Remodelling a Helical Minibinder Against a Bacillota mRNA Interferase

The binder covered a surface of a Bacillota mRNA interferase made up of short strands, the loops around them and one face of a helix near the C-terminus. Aromatic and aliphatic side chains lay across this surface, with polar and basic groups beside them. All structures were computer models, and the effects on binding were predicted from those models rather than measured.

The target sequence was: MTDKEVNIMSEIRRGDIWMVDFGVPEDENDHKLHGIRPVVIVSNDSANRHSTVFHAVPLTSKIHKKTYLPTHIFISSFKAVGLRTNSIAQCEQLCDVKDTDLIEKIGKVSKNQLRQITKGMQIQLGMSTKHNNPIA

The starting binder, of 74 residues, was: SNLTPAERADRLAERQQLIDYIGILEYHRGVAKYRKANSGSSDDRALQQAIVELIELNIQLVKDFLAVVEALLA

Predicted complex (target, then binder):
Amino acid sequence: MTDKEVNIMSEIRRGDIWMVDFGVPEDENDHKLHGIRPVVIVSNDSANRHSTVFHAVPLTSKIHKKTYLPTHIFISSFKAVGLRTNSIAQCEQLCDVKDTDLIEKIGKVSKNQLRQITKGMQIQLGMSTKHNNPIA
Amino acid sequence: SNLTPAERADRLAERQQLIDYIGILEYHRGVAKYRKANSGSSDDRALQQAIVELIELNIQLVKDFLAVVEALLA
Repeated sequence: MTDKEVNIMSEIRRGDIWMVDFGVPEDENDHKLHGIRPVVIVSNDSANRHSTVFHAVPLTSKIHKKTYLPTHIFISSFKAVGLRTNSIAQCEQLCDVKDTDLIEKIGKVSKNQLRQITKGMQIQLGMSTKHNNPIA
Repeated sequence: SNLTPAERADRLAERQQLIDYIGILEYHRGVAKYRKANSGSSDDRALQQAIVELIELNIQLVKDFLAVVEALLA
């Protein structure tokens, strides 16, 4: 990886919202992520500067009582610059994304929202939330 | 600063969505509190407490934004 490639990747920061190309569904029963969807980058910035693979939490605008999970974090379109509609960060759908799948940065979540997303991920992964580190 | 008719319609729909979501959060906070009170497992009680705390923070986020939307509609 050249110095230019490392510098370009330093633009991808934790808390940024990116549009990502998850590809075309294989069939009608493919309920996993597909298409072009917004995500919040959640991998730490040291990793982000040195990797072509990032970790992200996808956003959905579909808010429904029957689909609620305790790992869902509300993201206001007013407070998260770049979103067109209010969204839910689905921490249980934490996934990897490659730099080549990142299309466009459209905004970022607030520091408080990122702290909430971190707690949602900790709950999903069975981690204790009692020793949360301050958000860097 | 003044809303167009389309912008006002969007804010009213958003207001209703936020009110509905607060209701969903409040319901699930109750479920988590009930599960904590009725669990014999200390690990599960800790999990349910973490869920309650996250829901309470999420409620505050939604209420704060609801206040902004209501101010825009005023």

The binder's first helix lay against target Ile63, Lys65, Tyr68, Phe74, Asn86 and Ile88. Its second helix ran from target Ile123 and Lys119 across the strand bearing Ile73 and Phe74 to Phe78. Each variant was built from, and compared with, the best design so far, called the reference.

With valine in place of Ile24 and tryptophan in place of Leu54, the binder was predicted to grip the target worse, and it was not kept. Binder Ile24 had rested on target Lys65 and Tyr68, and binder Leu54 against target Ile73, Lys119 and Ile123. The variant could not be placed reliably on the target. The large indole may have crowded the leucine's site, although the shortening of residue 24 could also have contributed.

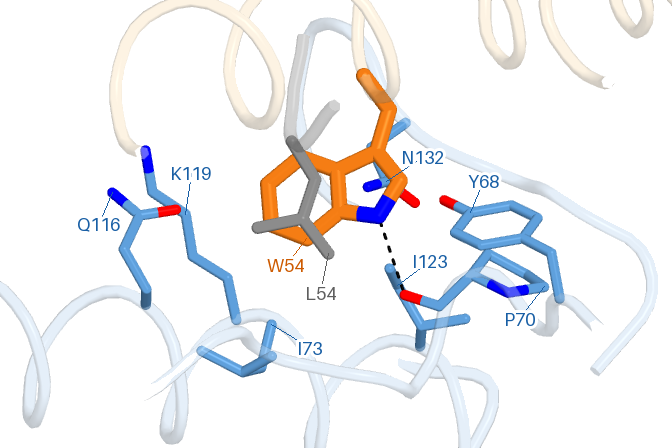
Tryptophan in place of binder Leu54 is shown near target Ile73, Lys119 and Ile123, with the old side chain gray, the new one orange and target residues blue. Dashes in these pictures mark polar contacts in a single prediction; a bond that most other predictions lack is treated as absent in the text.

The variant with glutamate in place of Leu57 and isoleucine in place of Val68 was expected to bind more tightly, and it became the reference. Leucine had merely leaned on target Gln116 and Lys119, whereas glutamate formed salt bridges with target Arg115 and Lys119. Binder residue 68 stayed on target Phe78, and binder Asn58 exchanged a hydrogen bond to the backbone of target His72 for one to target Gln116. Charge pairing was a plausible source of the gain, but neither replacement was tested alone.

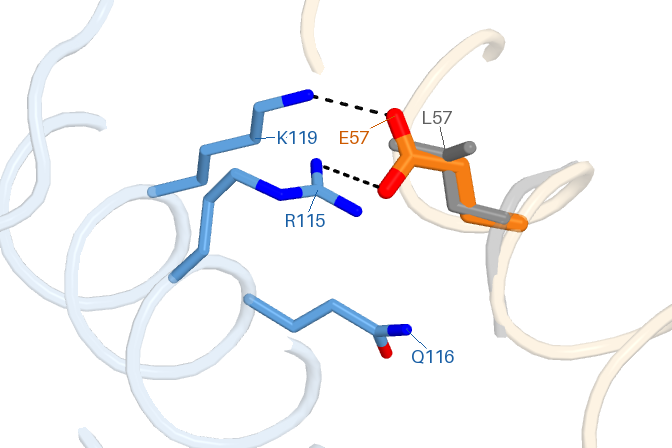
Glutamate in place of binder Leu57 is shown with target Arg115, Gln116 and Lys119.

The predicted effect of glutamate in place of Gln17, glutamine in place of His28 and glutamine in place of Asn58 was neutral, so the reference stood. Binder residue 17 still met target Ile63 and Asn86, and residue 28 still met target Tyr68. The longer amide at binder position 58 kept its hydrogen bonds to the target's Phe74 backbone and Gln116, and also reached target Ile73.

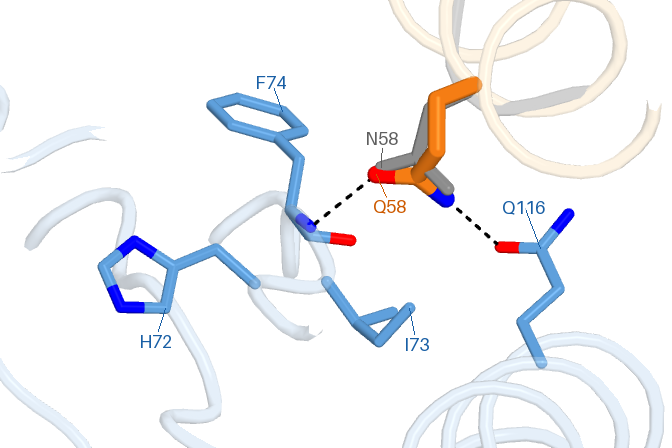
Glutamine in place of binder Asn58 is shown with target His72, Ile73, Phe74 and Gln116.

Isoleucine in place of Leu47 was binding-neutral in the model and was not adopted. The leucine had packed against target Ile123, which the isoleucine only grazed, suggesting that this contact mattered little.

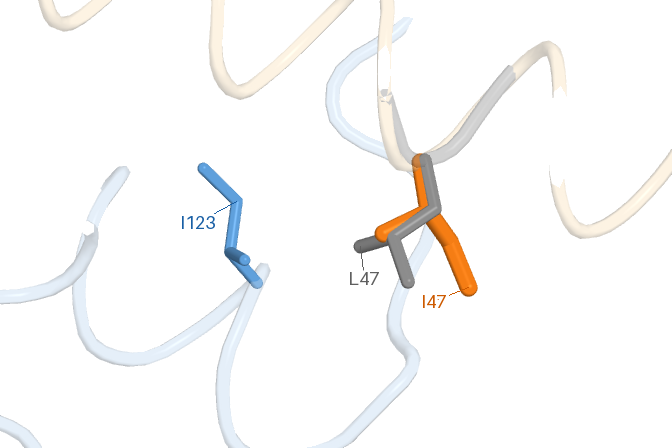
Isoleucine in place of binder Leu47 is shown beside target Ile123.

With valine in place of Gln17, arginine in place of Ala50 and phenylalanine in place of Asn58, the binder was predicted to grip far worse and was discarded. No dependable arrangement of the complex emerged. Valine and phenylalanine could not supply the side-chain hydrogen bonds that Gln17 had made to target Asn86, and Asn58 to the target's Phe74 backbone and Gln116. Arginine added bulk where alanine had sat against target Ile123 and Thr129. Any of these could have been responsible.

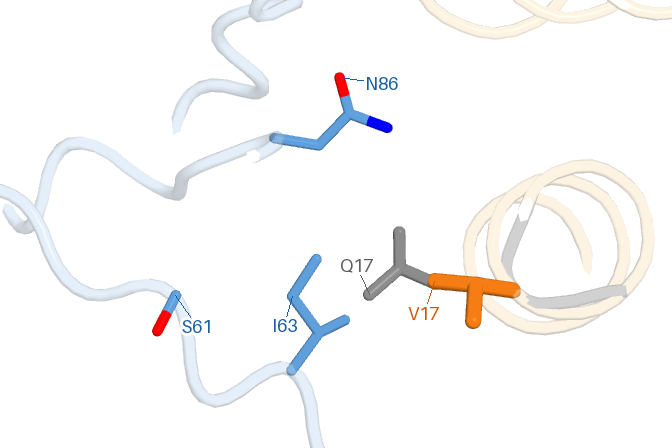
Valine in place of binder Gln17, overlaid on the reference's pose, is shown with target Ser61, Ile63 and Asn86.

The variant with serine in place of Ala50, tryptophan in place of Leu54 and alanine in place of Glu57 was expected to bind far less tightly, and the reference was retained. Its position on the target was uncertain. Alanine removed the charge that had paired with target Arg115 and Lys119, and serine put a hydroxyl beside target Ile123. This second setback involving tryptophan at binder position 54 strengthened the suspicion of crowding without proving it.

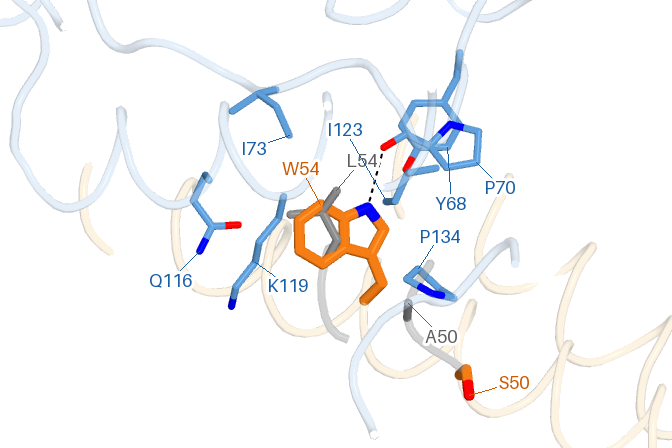
Tryptophan in place of binder Leu54 and serine in place of Ala50 are shown near target Ile73, Lys119 and Ile123.

The computed effect of phenylalanine in place of Tyr21, isoleucine in place of Leu54 and aspartate in place of Glu57 was neutral, and none was carried forward. The ring at binder position 21 still met target Ile63, Phe74 and Ile88, and added Tyr68. Isoleucine preserved most of the leucine's packing. The shorter aspartate lost target Arg115 but kept the salt bridge to Lys119 and hydrogen-bonded to Gln116. Keeping each side chain's general character apparently sufficed.

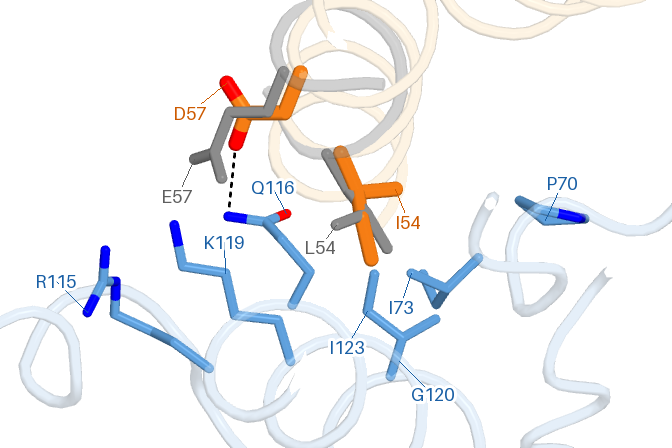
Isoleucine in place of binder Leu54 and aspartate in place of Glu57 are shown with target Ile73, Arg115, Gln116, Lys119 and Ile123.

Applied to the reference, phenylalanine in place of Leu18 and serine in place of Asn58 disfavored predicted binding and were dropped. The new ring extended the leucine's contact with target Phe74 to Phe78 and Asn86, but binder Glu14 lost its hydrogen bond to that asparagine. Serine no longer bonded to the target's Phe74 backbone or Gln116. The added packing seemingly did not repay the lost polar interactions.

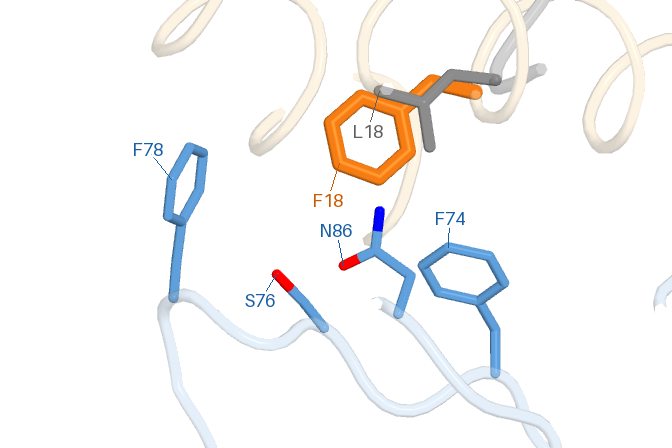
Phenylalanine in place of binder Leu18 is shown with target Phe74, Ser76, Phe78 and Asn86.

With alanine in place of Phe65, the binder was predicted to grip far better, and this design became the reference. The ring had touched target Phe74, Ser76, Phe78 and Asn86, while alanine kept only Phe74. Binder Val69 now reached target Phe78, and binder Glu57 took over from Asn58 in hydrogen-bonding to target Gln116. The ring may have held the helix away from the target, so that a smaller residue let its neighbors settle.

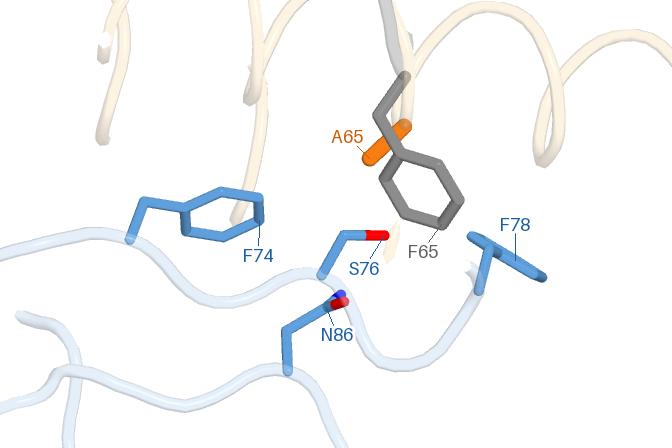
Alanine in place of binder Phe65 is shown with target Phe74, Ser76, Phe78 and Asn86.

The variant with glutamate in place of Ile24 was expected to bind about as well as the reference, which stayed unchanged. It gave up target His64 and Lys65 but kept Tyr68, which binder Ile55 now also touched. The position evidently did not require a hydrophobic residue.

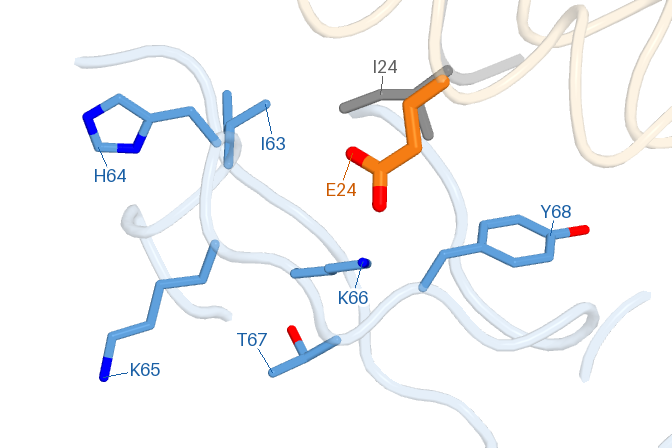
Glutamate in place of binder Ile24 is shown with target His64, Lys65 and Tyr68.

The predicted effect of glutamate in place of Gln17, arginine in place of His28 and alanine in place of Leu61 was positive, and all three entered the reference. Binder residues 17 and 28 stayed on target Ile63 and Tyr68, respectively. Leucine had brushed target Phe74, Asn112 and Gln116, alanine brushed only Phe74, and binder Glu57 lost its hydrogen bond to Gln116. These contacts did not explain the gain, nor could any one replacement be credited.

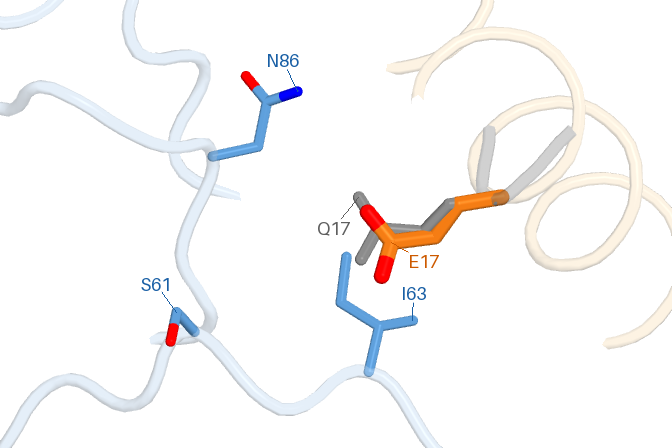
Glutamate in place of binder Gln17 is shown with target Ser61, Ile63 and Asn86.

Proline in place of Glu17 was computed to be binding-neutral and was left out. Its contact shifted from target Ile63 to His64, and binder Glu14 lost its bond to target Asn86. Proline usually strains a helix, yet no clear penalty appeared here.

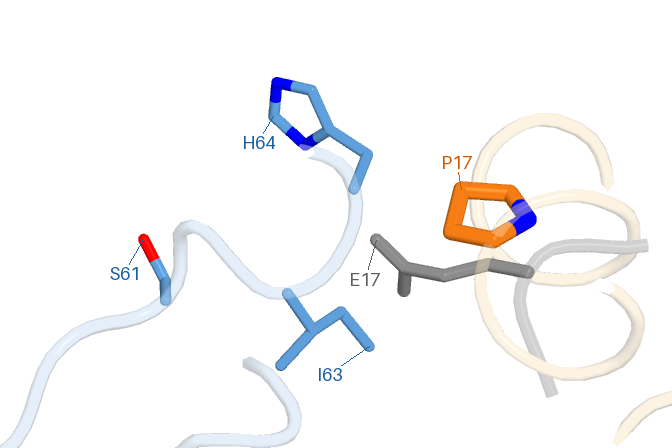
Proline in place of binder Glu17 is shown with target Ser61, Ile63 and His64.

With arginine in place of Ala65 and valine in place of Ile68, the binder was predicted to grip worse, so the reference remained. Arginine touched target Phe74 and Phe78, as alanine did in the reference, but binder residues 68, 69 and 72 all lost their hold on Phe78. Renewed bulk at position 65 may have pushed the helix away, though the smaller valine could have shared the blame.

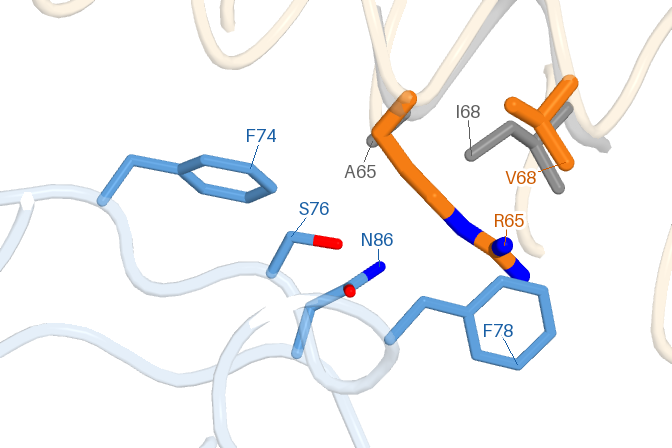
Arginine in place of binder Ala65 and valine in place of Ile68 are shown with target Phe74, Ser76, Phe78 and Asn86.

The variant with glutamate in place of Arg28 was expected to match the reference in binding and was not retained. Both side chains lay on target Tyr68, and a few contacts gained elsewhere brought no clear benefit. Charge therefore seemed unimportant at this position.

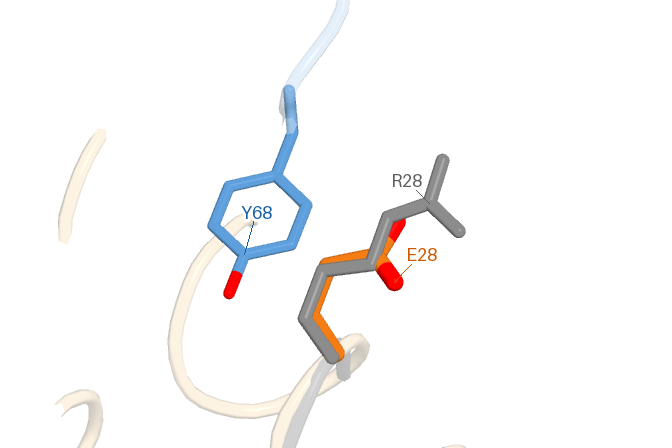
Glutamate in place of binder Arg28 is shown beside target Tyr68.

The computed effect of tyrosine in place of both Glu57 and Asn58 was strongly negative, and the pair was rejected. The model gave no trustworthy placement. Bulky rings had replaced the carboxylate paired with target Arg115 and Lys119 and the amide bonded to the target's Phe74 backbone, so lost polar pairing and crowding were both plausible causes.

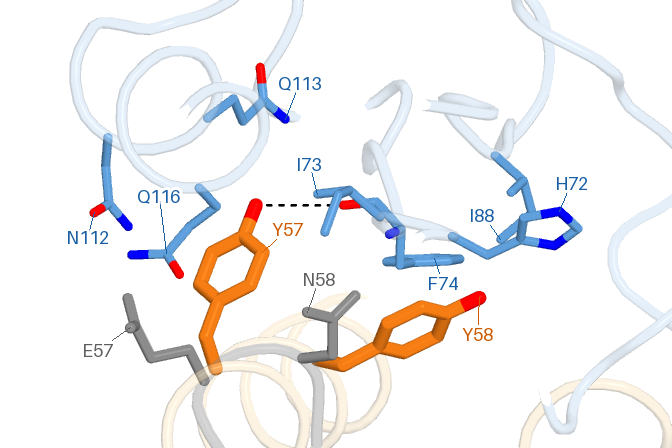
Tyrosines in place of binder Glu57 and Asn58 are shown near target His72, Ile73, Phe74 and Gln116.

Applied to the reference, glutamate in place of Ala61 left predicted binding about the same and was not taken up. Alanine had only skimmed target Phe74, whereas glutamate formed a salt bridge with target Lys79 and a hydrogen bond with Asn112. Binder Asp64 also paired with that lysine. The cost of shedding water from these charged groups may have offset their attraction.

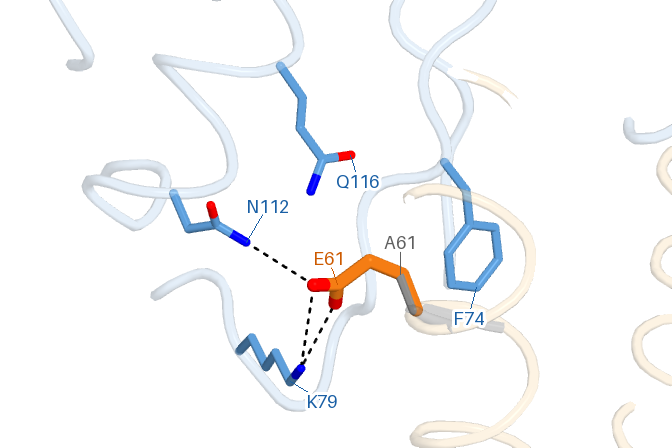
Glutamate in place of binder Ala61 is shown with target Phe74, Lys79, Asn112 and Gln116.

With phenylalanine in place of Tyr21 and methionine in place of Ile51, the binder was predicted to grip about the same, and the reference was kept. The ring again held target Ile63, Phe74 and Ile88 while adding Tyr68, so the hydroxyl appeared dispensable. Methionine covered target Pro70 and Ile123, as isoleucine had.

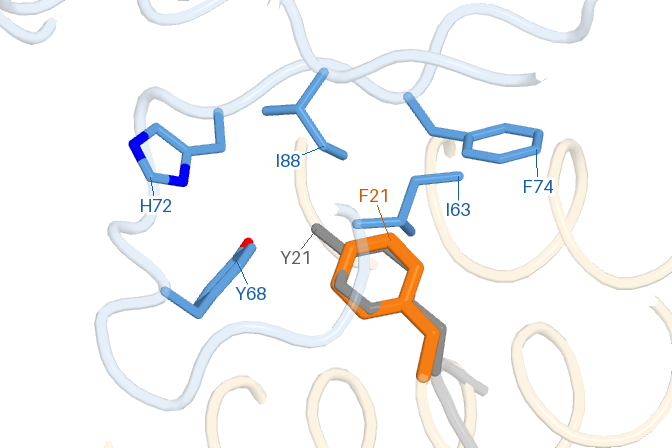
Phenylalanine in place of binder Tyr21 is shown with target Ile63, Tyr68, Phe74 and Ile88.

The best design carried Glu17, Arg28, Glu57, Ala61, Ala65 and Ile68 as its changes from the start. Its interface was modelled with confidence, and it was predicted to bind far better than the starting binder.

Its sequence was: SNLTPAERADRLAERQELIDYIGILEYRRGVAKYRKANSGSSDDRALQQAIVELIEENIQAVKDALAIVEALLA

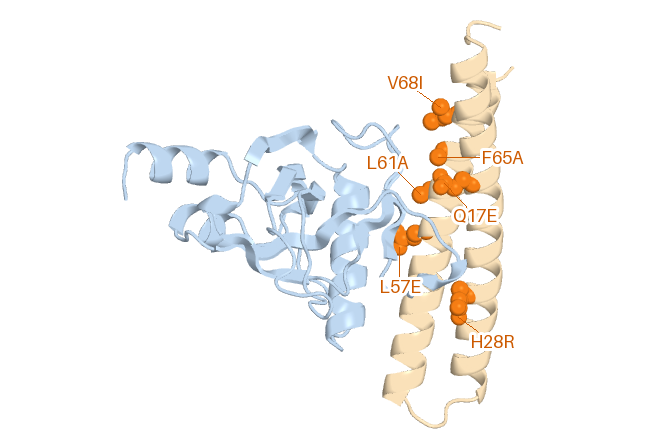
The final complex is shown with the target pale blue, the binder pale orange and the side chains that differ from the start as orange spheres.

For this target, the predictions favored an aromatic ring at binder position 21 against target Ile63, Phe74 and Ile88, and a medium-sized aliphatic residue at 54 against target Ile73, Lys119 and Ile123. They favored an acid at 57 facing target Arg115 and Lys119, and an amide at 58 bonded to the target's Phe74 backbone. The clearest single lesson was to keep binder position 65 small, with aliphatic residues at 68, 69 and 72 covering target Phe78. Binder positions 17, 24, 28 and 61 tolerated varied chemistry. The predictions argued against bulk at 65 and, less certainly because other replacements accompanied them, against tryptophan at 54, arginine at 50, and loss of the acid at 57 or the amide at 58.